# Designing a Nanobody Against a DUF3783 Domain-Containing Protein

Our target is the DUF3783 domain-containing protein from Coprothermobacter.

Target sequence: MVASERFLLFHGFTEEELHVLIKTCKTLFPDKDLVFAVTTETNMQWKVSELIEEVLKEHEYMKQQKGV

Starting nanobody, numbered sequentially along the chain: QVQLVESGGALVQPGGSLRLSCAASGFEGRIHIMRWYRQAPGKEREWVAGMSLTMGLPSYEDSVKGRFTISRDDARNTVYLQMNSLKPEDTAVYYCNVYSKEEYWGQGTQVTVSS

Computed backbone of the complex, before any changes:
Amino acid sequence: MVASERFLLFHGFTEEELHVLIKTCKTLFPDKDLVFAVTTETNMQWKVSELIEEVLKEHEYMKQQKGV
Amino acid sequence: QVQLVESGGALVQPGGSLRLSCAASGFEGRIHIMRWYRQAPGKEREWVAGMSLTMGLPSYEDSVKGRFTISRDDARNTVYLQMNSLKPEDTAVYYCNVYSKEEYWGQGTQVTVSS
């Protein structure tokens, strides 16, 4: 079963590289609900299932808000 | 009891720097999103910067990109706004905003950029 969101986790990229990667991904998949995250000291301690769950909860909240 | 304590607002000259802090306490869950807003005299409150715990990606309003940096210290439950190259148009009350199950606002700290 294919999820509606497309989740991408980046590790070890610079901020400049991330800007390019995110823009490129959005260009390649303009009709997809893309969700981006980067590893942090905090989230690297989580199970992958927990990371995905928490990121998707935040993503849903942010879709209902003005500004990030 | 949930509490947001902002600090760091001051009077500075154009080109100066300030670091604002917002210390969060009394939260029982993760603080997912921390944001800074500002309101200049006679203007509407506007979003300045935001940072997500789980996604780790900071974001900025266009007029502050490259000058302001948001960061957080998870051990102290504190979010910072480092403001460099300050301009008179940055003069405003700066508000901390956090999301943890619900949205919470701080009381604001005054930043004045004037010669």

Everything here, structures and binding effects alike, is computed: a structure prediction model judges each interface, and nothing has been measured.

## 1. Tyrosine 99 to isoleucine

Carrying tyrosine 99 to isoleucine, the binder is predicted to be about unchanged in binding relative to the baseline, which for now is the starting design. Residue 99 sits in CDR3, where the binder's Tyr99 rests against the target's Tyr61. Isoleucine leaves that neighbor and leans on the target's Gln65 instead. Elsewhere, the binder's His32 picks up contact with Tyr61, which may be why the swap costs so little. The edit is not carried forward, and the baseline keeps Tyr99.

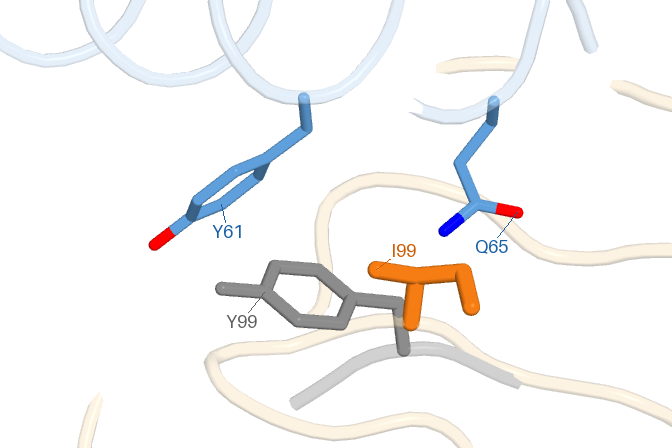
Tyrosine 99 to isoleucine, with the old side chain in gray, the new one in orange, and the target's Tyr61 and Gln65 in blue. Only one of the repeated predictions is pictured each time, with dashes for its possible hydrogen bonds; the text follows the consensus of the predictions, so the two can differ.

## 2. Isoleucine 33 to phenylalanine

Next is isoleucine 33 to phenylalanine, and this mutant is predicted to bind the target more strongly than the baseline. Residue 33 is in CDR1. Isoleucine touches the target's Tyr61 and Met62; phenylalanine keeps both and also reaches Glu58 and Val68. Around it, the binder's Trp47 now meets Gly67, Met55 meets Met62, and the side chain of Ser59 hydrogen-bonds to the backbone of Val68. A hydrogen bond from the binder's Asp74 to Thr42 is lost. The likely reason for the gain is that a larger, aromatic side chain covers more of this mostly nonpolar patch. Phe33 joins the baseline.

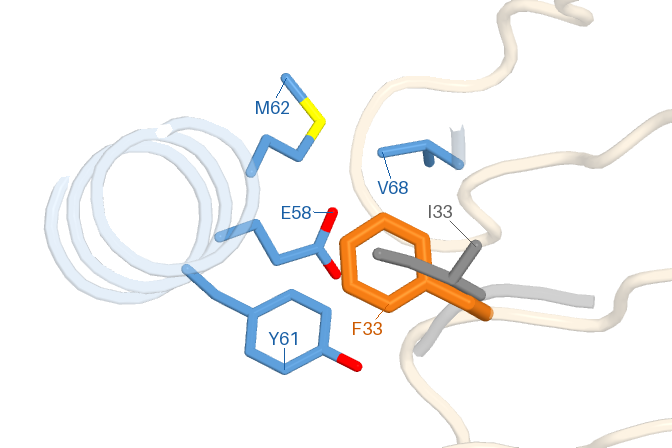
Isoleucine 33 to phenylalanine, beside the target's Glu58, Tyr61, Met62 and Val68.

## 3. Arginine 30 to leucine

In our computational screen, arginine 30 to leucine is predicted to weaken binding. Arg30, in CDR1, lies against the target's Trp46 and forms salt bridges with Glu50 and Glu54. Leucine still touches Trp46 and Glu54, but it carries no charge, so the salt bridges go. That is probably the main cost. Other contacts slip too: the binder's Arg35 loses its hydrogen bond to Tyr61, and Thr54 loses its packing against Glu54 and Val55. The baseline keeps Arg30.

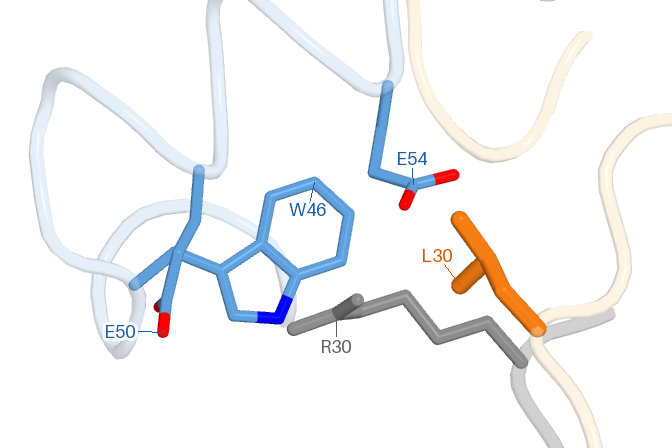
Arginine 30 to leucine, near the target's Trp46, Glu50 and Glu54.

## 4. Serine 59 to leucine

With serine 59 to leucine, the mutant is predicted to be a worse binder of the target than the baseline. Ser59 belongs to CDR2, and its side chain hydrogen-bonds to the backbone of the target's Val68. Leucine packs against the same valine, but its side chain cannot hydrogen-bond. The inference is that greasy contact here does not repay the lost polar one. Ser59 stays.

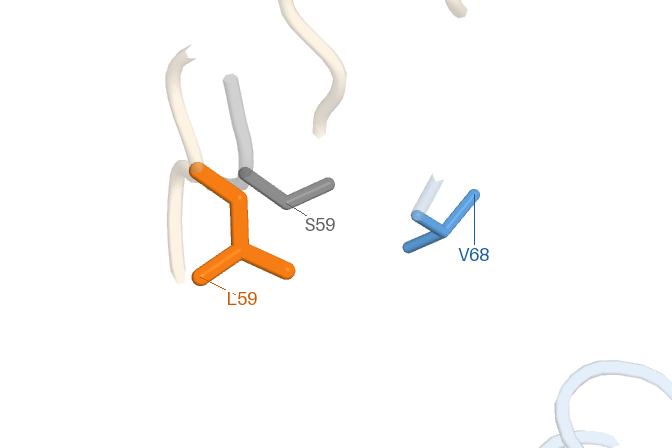
Serine 59 to leucine, at the target's Val68.

## 5. Arginine 30 to threonine, with glutamate 103 to aspartate

Carrying arginine 30 to threonine and glutamate 103 to aspartate, the binder is predicted to be severely impaired in binding relative to the baseline. Arg30 again starts with its salt bridges to the target's Glu50 and Glu54, while Glu103, in CDR3, only grazes Tyr61. In the mutant, the model cannot place the binder convincingly, so there are no new contacts to read. Threonine is short and uncharged, which plausibly hurts at position 30, but the two edits are not separated here. Neither is kept.

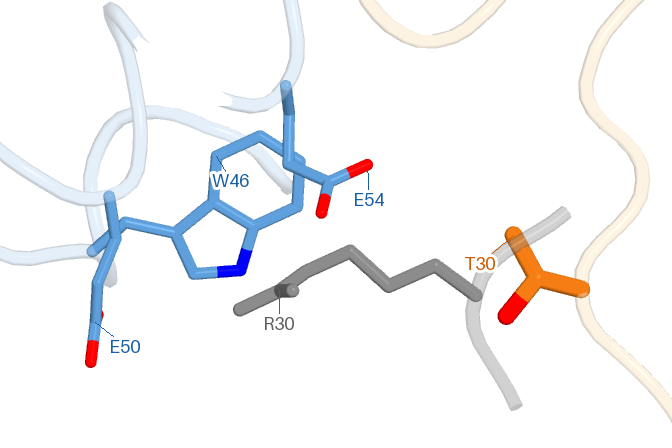
Arginine 30 to threonine, near the target's Trp46, Glu50 and Glu54.

## 6. Histidine 32 to lysine, with glycine 50 to phenylalanine

Now histidine 32 to lysine comes together with glycine 50 to phenylalanine, and the mutant is predicted to bind the target far less strongly than the baseline. His32, in CDR1, hydrogen-bonds to the target's Glu58 and packs on it. Gly50, in CDR2, has only marginal contact with Val68. No trustworthy arrangement emerges for the mutant. Phenylalanine is much bulkier than glycine, while lysine might have been expected to suit a glutamate, so the contacts alone do not tell us which edit does the damage. The baseline is unchanged.

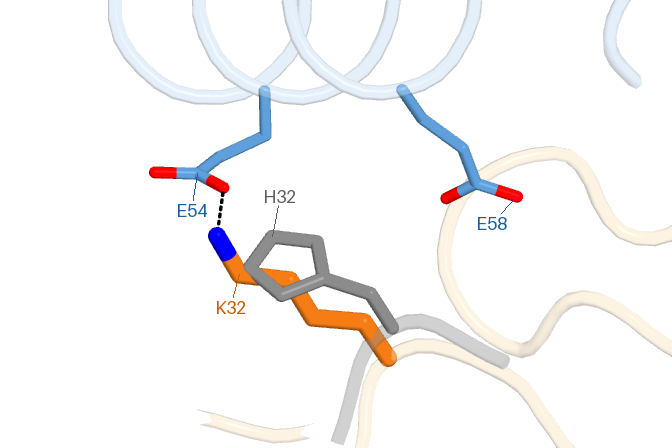
Histidine 32 to lysine, near the target's Glu54 and Glu58.

## 7. Threonine 54 to glutamine, with tyrosine 99 to lysine

In our computational screen, threonine 54 to glutamine plus tyrosine 99 to lysine is predicted to weaken binding. Thr54, in CDR2, touches the target's Trp46, Glu54, Val55 and Glu58, with a backbone hydrogen bond to Asn43 and a side-chain one to Glu58. Gln54 is left with Glu58 alone, through packing and a backbone hydrogen bond. At position 99, lysine has only faint contact with Tyr61 and Gln65, where tyrosine packed on Tyr61. The longer glutamine may fit poorly, but the blame cannot be divided. Both edits are dropped.

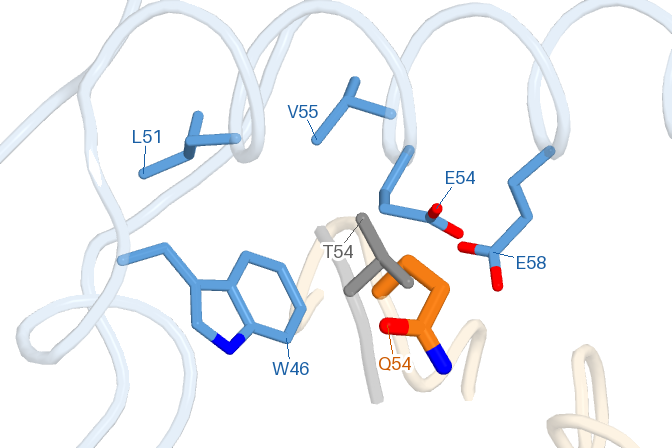
Threonine 54 to glutamine, among the target's Trp46, Leu51, Glu54, Val55 and Glu58.

## 8. Arginine 30 to lysine

With arginine 30 to lysine, the mutant is predicted to be a worse binder of the target than the baseline. This edit preserves the positive charge, yet Lys30 only packs on the target's Trp46, and the salt bridges to Glu50 and Glu54 disappear. So charge alone does not seem to be enough; arginine's larger charged group probably engages this acidic pair better. The binder's Trp47 also loses its packing on Gly67 and Val68, and Met55 loses Met62. Arg30 remains.

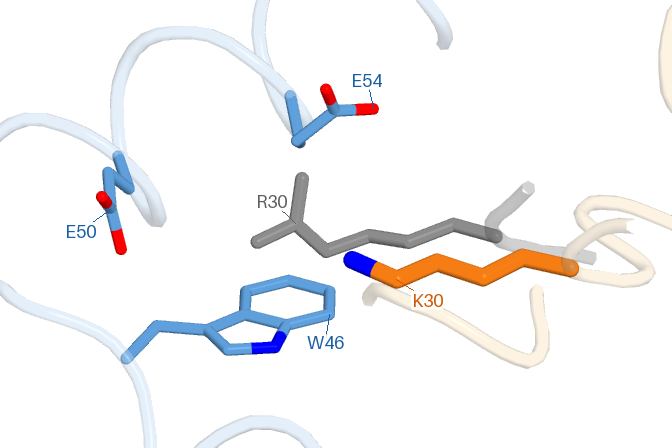
Arginine 30 to lysine, near the target's Trp46, Glu50 and Glu54.

## 9. Threonine 54 to tyrosine, with leucine 57 to arginine

Carrying threonine 54 to tyrosine and leucine 57 to arginine, the binder is predicted to be severely impaired in binding relative to the baseline. Both residues are in CDR2. Thr54 has the broad set of contacts we have just seen, and Leu57 packs on the target's Phe36 and Val38. The mutant yields no dependable placement. A charged arginine is a plausible misfit beside those nonpolar residues, and tyrosine is far larger than threonine, but the pair is tested only together. The baseline stands.

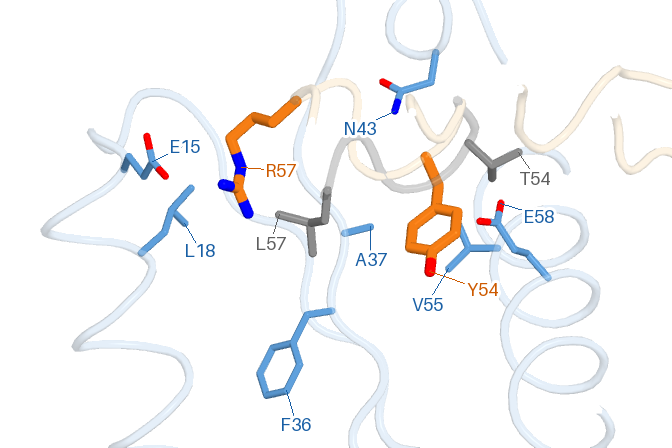
Threonine 54 to tyrosine and leucine 57 to arginine, with the target's Glu15, Leu18, Phe36, Ala37, Asn43, Val55 and Glu58.

## 10. Threonine 54 to leucine, with glutamate 103 to methionine

Here threonine 54 to leucine joins glutamate 103 to methionine, and the mutant is predicted to bind the target far less strongly than the baseline. Thr54 gives up its established place against Trp46, Glu54, Val55 and Glu58; Glu103 had little contact to lose, just the edge of Tyr61. Once more the model finds no reliable pose. Leucine's extra bulk at position 54 is one possible cause, though unproven while the edits are paired. Neither goes forward.

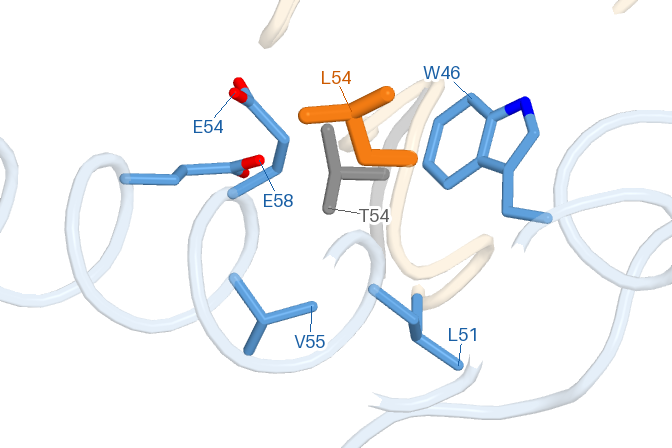
Threonine 54 to leucine, among the target's Trp46, Leu51, Glu54, Val55 and Glu58.

## 11. Serine 52 to alanine, with threonine 54 to valine

In our computational screen, serine 52 to alanine plus threonine 54 to valine is predicted to strengthen binding by a large margin. Both sit in CDR2, and both side chains hydrogen-bond to the target's Glu58 beforehand. Those bonds vanish, and Ala52 barely meets Glu58. Yet Val54 keeps the packing on Trp46, Glu54, Val55 and Glu58, and its backbone hydrogen-bonds to Asn43 and Glu58. The binder's Met55 adds a backbone hydrogen bond to Glu58, and Arg35 packs on Tyr61. Perhaps small nonpolar side chains suit this tight contact better, but the edits' shares are unknown. Ala52 and Val54 enter the baseline together.

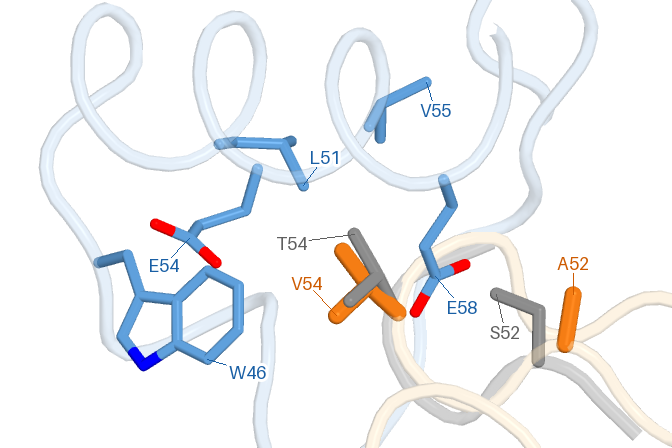
Serine 52 to alanine and threonine 54 to valine, among the target's Trp46, Leu51, Glu54, Val55 and Glu58.

## 12. Histidine 32 to lysine

With histidine 32 to lysine, now alone, the mutant is predicted to be a far worse binder of the target than the baseline. His32 hydrogen-bonds to Glu54 and Glu58 and packs on Glu58; with lysine, the predicted complex loses its definition. So this edit is damaging without any help from position 50. Simple charge attraction would have favored lysine beside two glutamates, and the contacts do not explain why it fails. His32 stays.

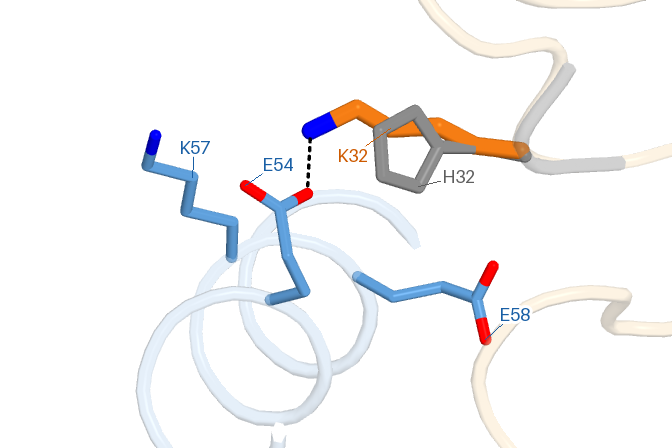
Histidine 32 to lysine, near the target's Glu54, Lys57 and Glu58.

## 13. Valine 54 to arginine, with serine 59 to methionine

Carrying valine 54 to arginine and serine 59 to methionine, the binder is predicted to be impaired in binding relative to the baseline. Arg54 gains a salt bridge with the target's Glu54 and keeps the backbone hydrogen bonds to Asn43 and Glu58, but loses contact with Val55. Met59 packs on Met62, where Ser59 had only brushed Val68. Meanwhile the binder's Arg30 no longer packs on Glu54, nor Arg35 on Tyr61. It may be that the new salt bridge comes at the expense of Arg30's hold on the same glutamate. Both edits are set aside.

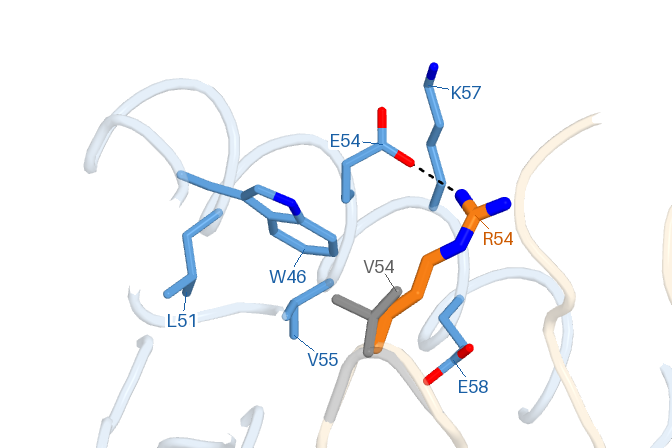
Valine 54 to arginine, among the target's Trp46, Leu51, Glu54, Val55, Lys57 and Glu58.

## 14. Glutamate 103 to proline

Take glutamate 103 to proline: this mutant is predicted to bind the target about as strongly as the baseline. Glu103 barely reaches Tyr61, and proline makes no lasting contact at all, so there is probably little to lose. Nearby, the binder's Arg35 shifts its hydrogen bond from Tyr61 to Gln65, Phe33 touches Gln65, and His32 packs on Tyr61, while Trp47 lets go of Gly67. The baseline retains Glu103.

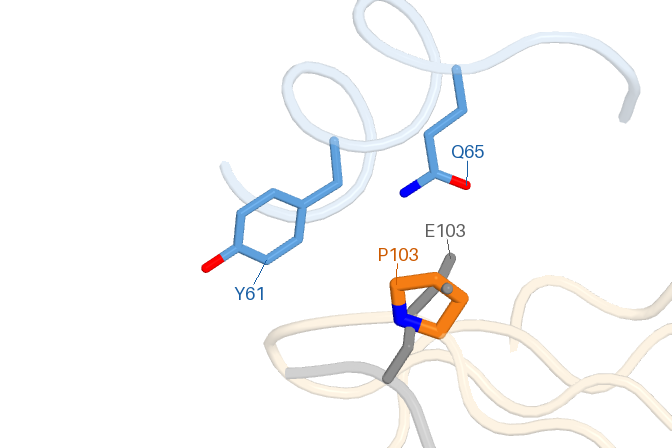
Glutamate 103 to proline, near the target's Tyr61 and Gln65.

## 15. Valine 54 to alanine, with glutamate 102 to arginine

In our computational screen, valine 54 to alanine plus glutamate 102 to arginine is predicted to strengthen binding. Ala54 holds every contact valine had: packing on Trp46, Glu54, Val55 and Glu58, and backbone hydrogen bonds to Asn43 and Glu58. Residue 102, in CDR3, has no stable contact with the target before or after. The one listed gain is a backbone hydrogen bond from the binder's Leu53 to Glu58. An arginine could favor an acidic surface from a distance, but the contacts cannot settle which edit helps. Both are carried forward.

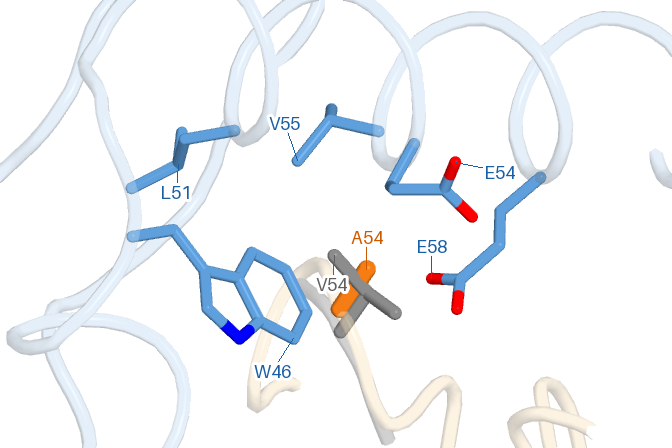
Valine 54 to alanine, among the target's Trp46, Leu51, Glu54, Val55 and Glu58.

## 16. Histidine 32 to tyrosine, with methionine 55 to phenylalanine

With histidine 32 to tyrosine and methionine 55 to phenylalanine, the mutant is predicted to be a far worse binder of the target than the baseline. Tyr32 keeps its hydrogen bond to Glu54 but loses the one to Glu58. In CDR2, Met55 packs on Ala37, Val55, Glu58, His59 and Met62; Phe55 retains only Ala37 of these and adds Phe36, though its backbone hydrogen bonds to Val38 and Glu58 survive. Stiff, aromatic phenylalanine may follow this surface less well than flexible methionine. How much each edit costs is unresolved, and neither is kept.

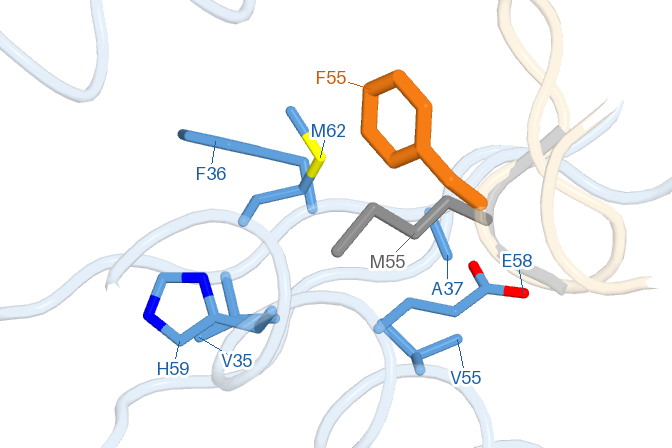
Methionine 55 to phenylalanine, among the target's Val35, Phe36, Ala37, Val55, Glu58, His59 and Met62.

## 17. Leucine 53 to histidine, with tyrosine 99 to valine

Finally, leucine 53 to histidine comes with tyrosine 99 to valine, and the mutant is predicted to bind the target less strongly than the baseline. In CDR2, His53 gains packing on Thr42 and Trp46 and keeps its backbone hydrogen bond to Glu58. Val99 still packs on Tyr61. The losses lie elsewhere: the binder's His32 gives up its hydrogen bond to Glu54 and its packing on Glu58, and Arg35 its hydrogen bond to Tyr61. Those may outweigh the local gain, but the responsible edit is not identified. The baseline stands.

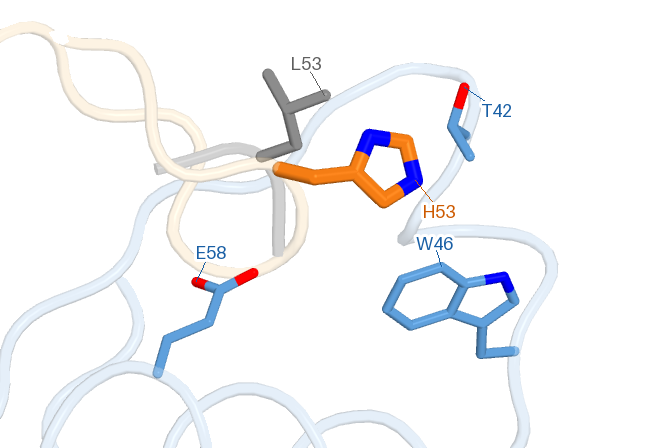
Leucine 53 to histidine, near the target's Thr42, Trp46 and Glu58.

## The best design

The overall best is therefore the mutant from section 15, carrying Phe33, Ala52, Ala54 and Arg102. It is predicted to bind far more strongly than the starting design.

Final sequence: QVQLVESGGALVQPGGSLRLSCAASGFEGRIHFMRWYRQAPGKEREWVAGMALAMGLPSYEDSVKGRFTISRDDARNTVYLQMNSLKPEDTAVYYCNVYSKREYWGQGTQVTVSS

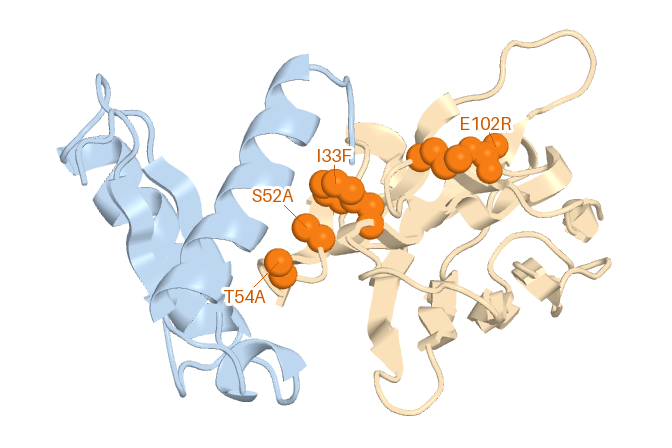
The whole final complex, with the target in pale blue, the binder in pale orange, and the side chains that differ from the start as orange spheres.

## What this target wants from a binder

The predictions favor an arginine at position 30, facing the target's Glu50 and Glu54 beside Trp46. Leucine and lysine each fall short alone, so both charge and the arginine group itself seem to matter. At position 32, keep histidine against Glu54 and Glu58: lysine fails badly alone, and tyrosine fails in a pair.

Position 33 favors a large aromatic side chain over Tyr61, Met62 and Val68. Position 54 favors something small: valine and then alanine appear in the improved designs, while glutamine, leucine, tyrosine and arginine all appear in weakened ones. Every one of those tests includes a second edit, so this remains a pattern, not a proof. Alanine at 52 and arginine at 102 carry the same doubt.

Serine suits position 59, where leucine alone is predicted to weaken binding. Methionine 55 and leucine 57 supply nonpolar packing along Phe36, Ala37 and Val38; their replacements fare badly, but only in pairs. Positions 99 and 103 look more forgiving, since isoleucine at 99 and proline at 103 each change little.

What to avoid, then, is losing the arginine at 30, putting lysine at 32, or trading away the serine at 59. Bulk at 54 is best treated with suspicion. And a new contact is no guarantee: several weakened mutants gain one while losing others nearby.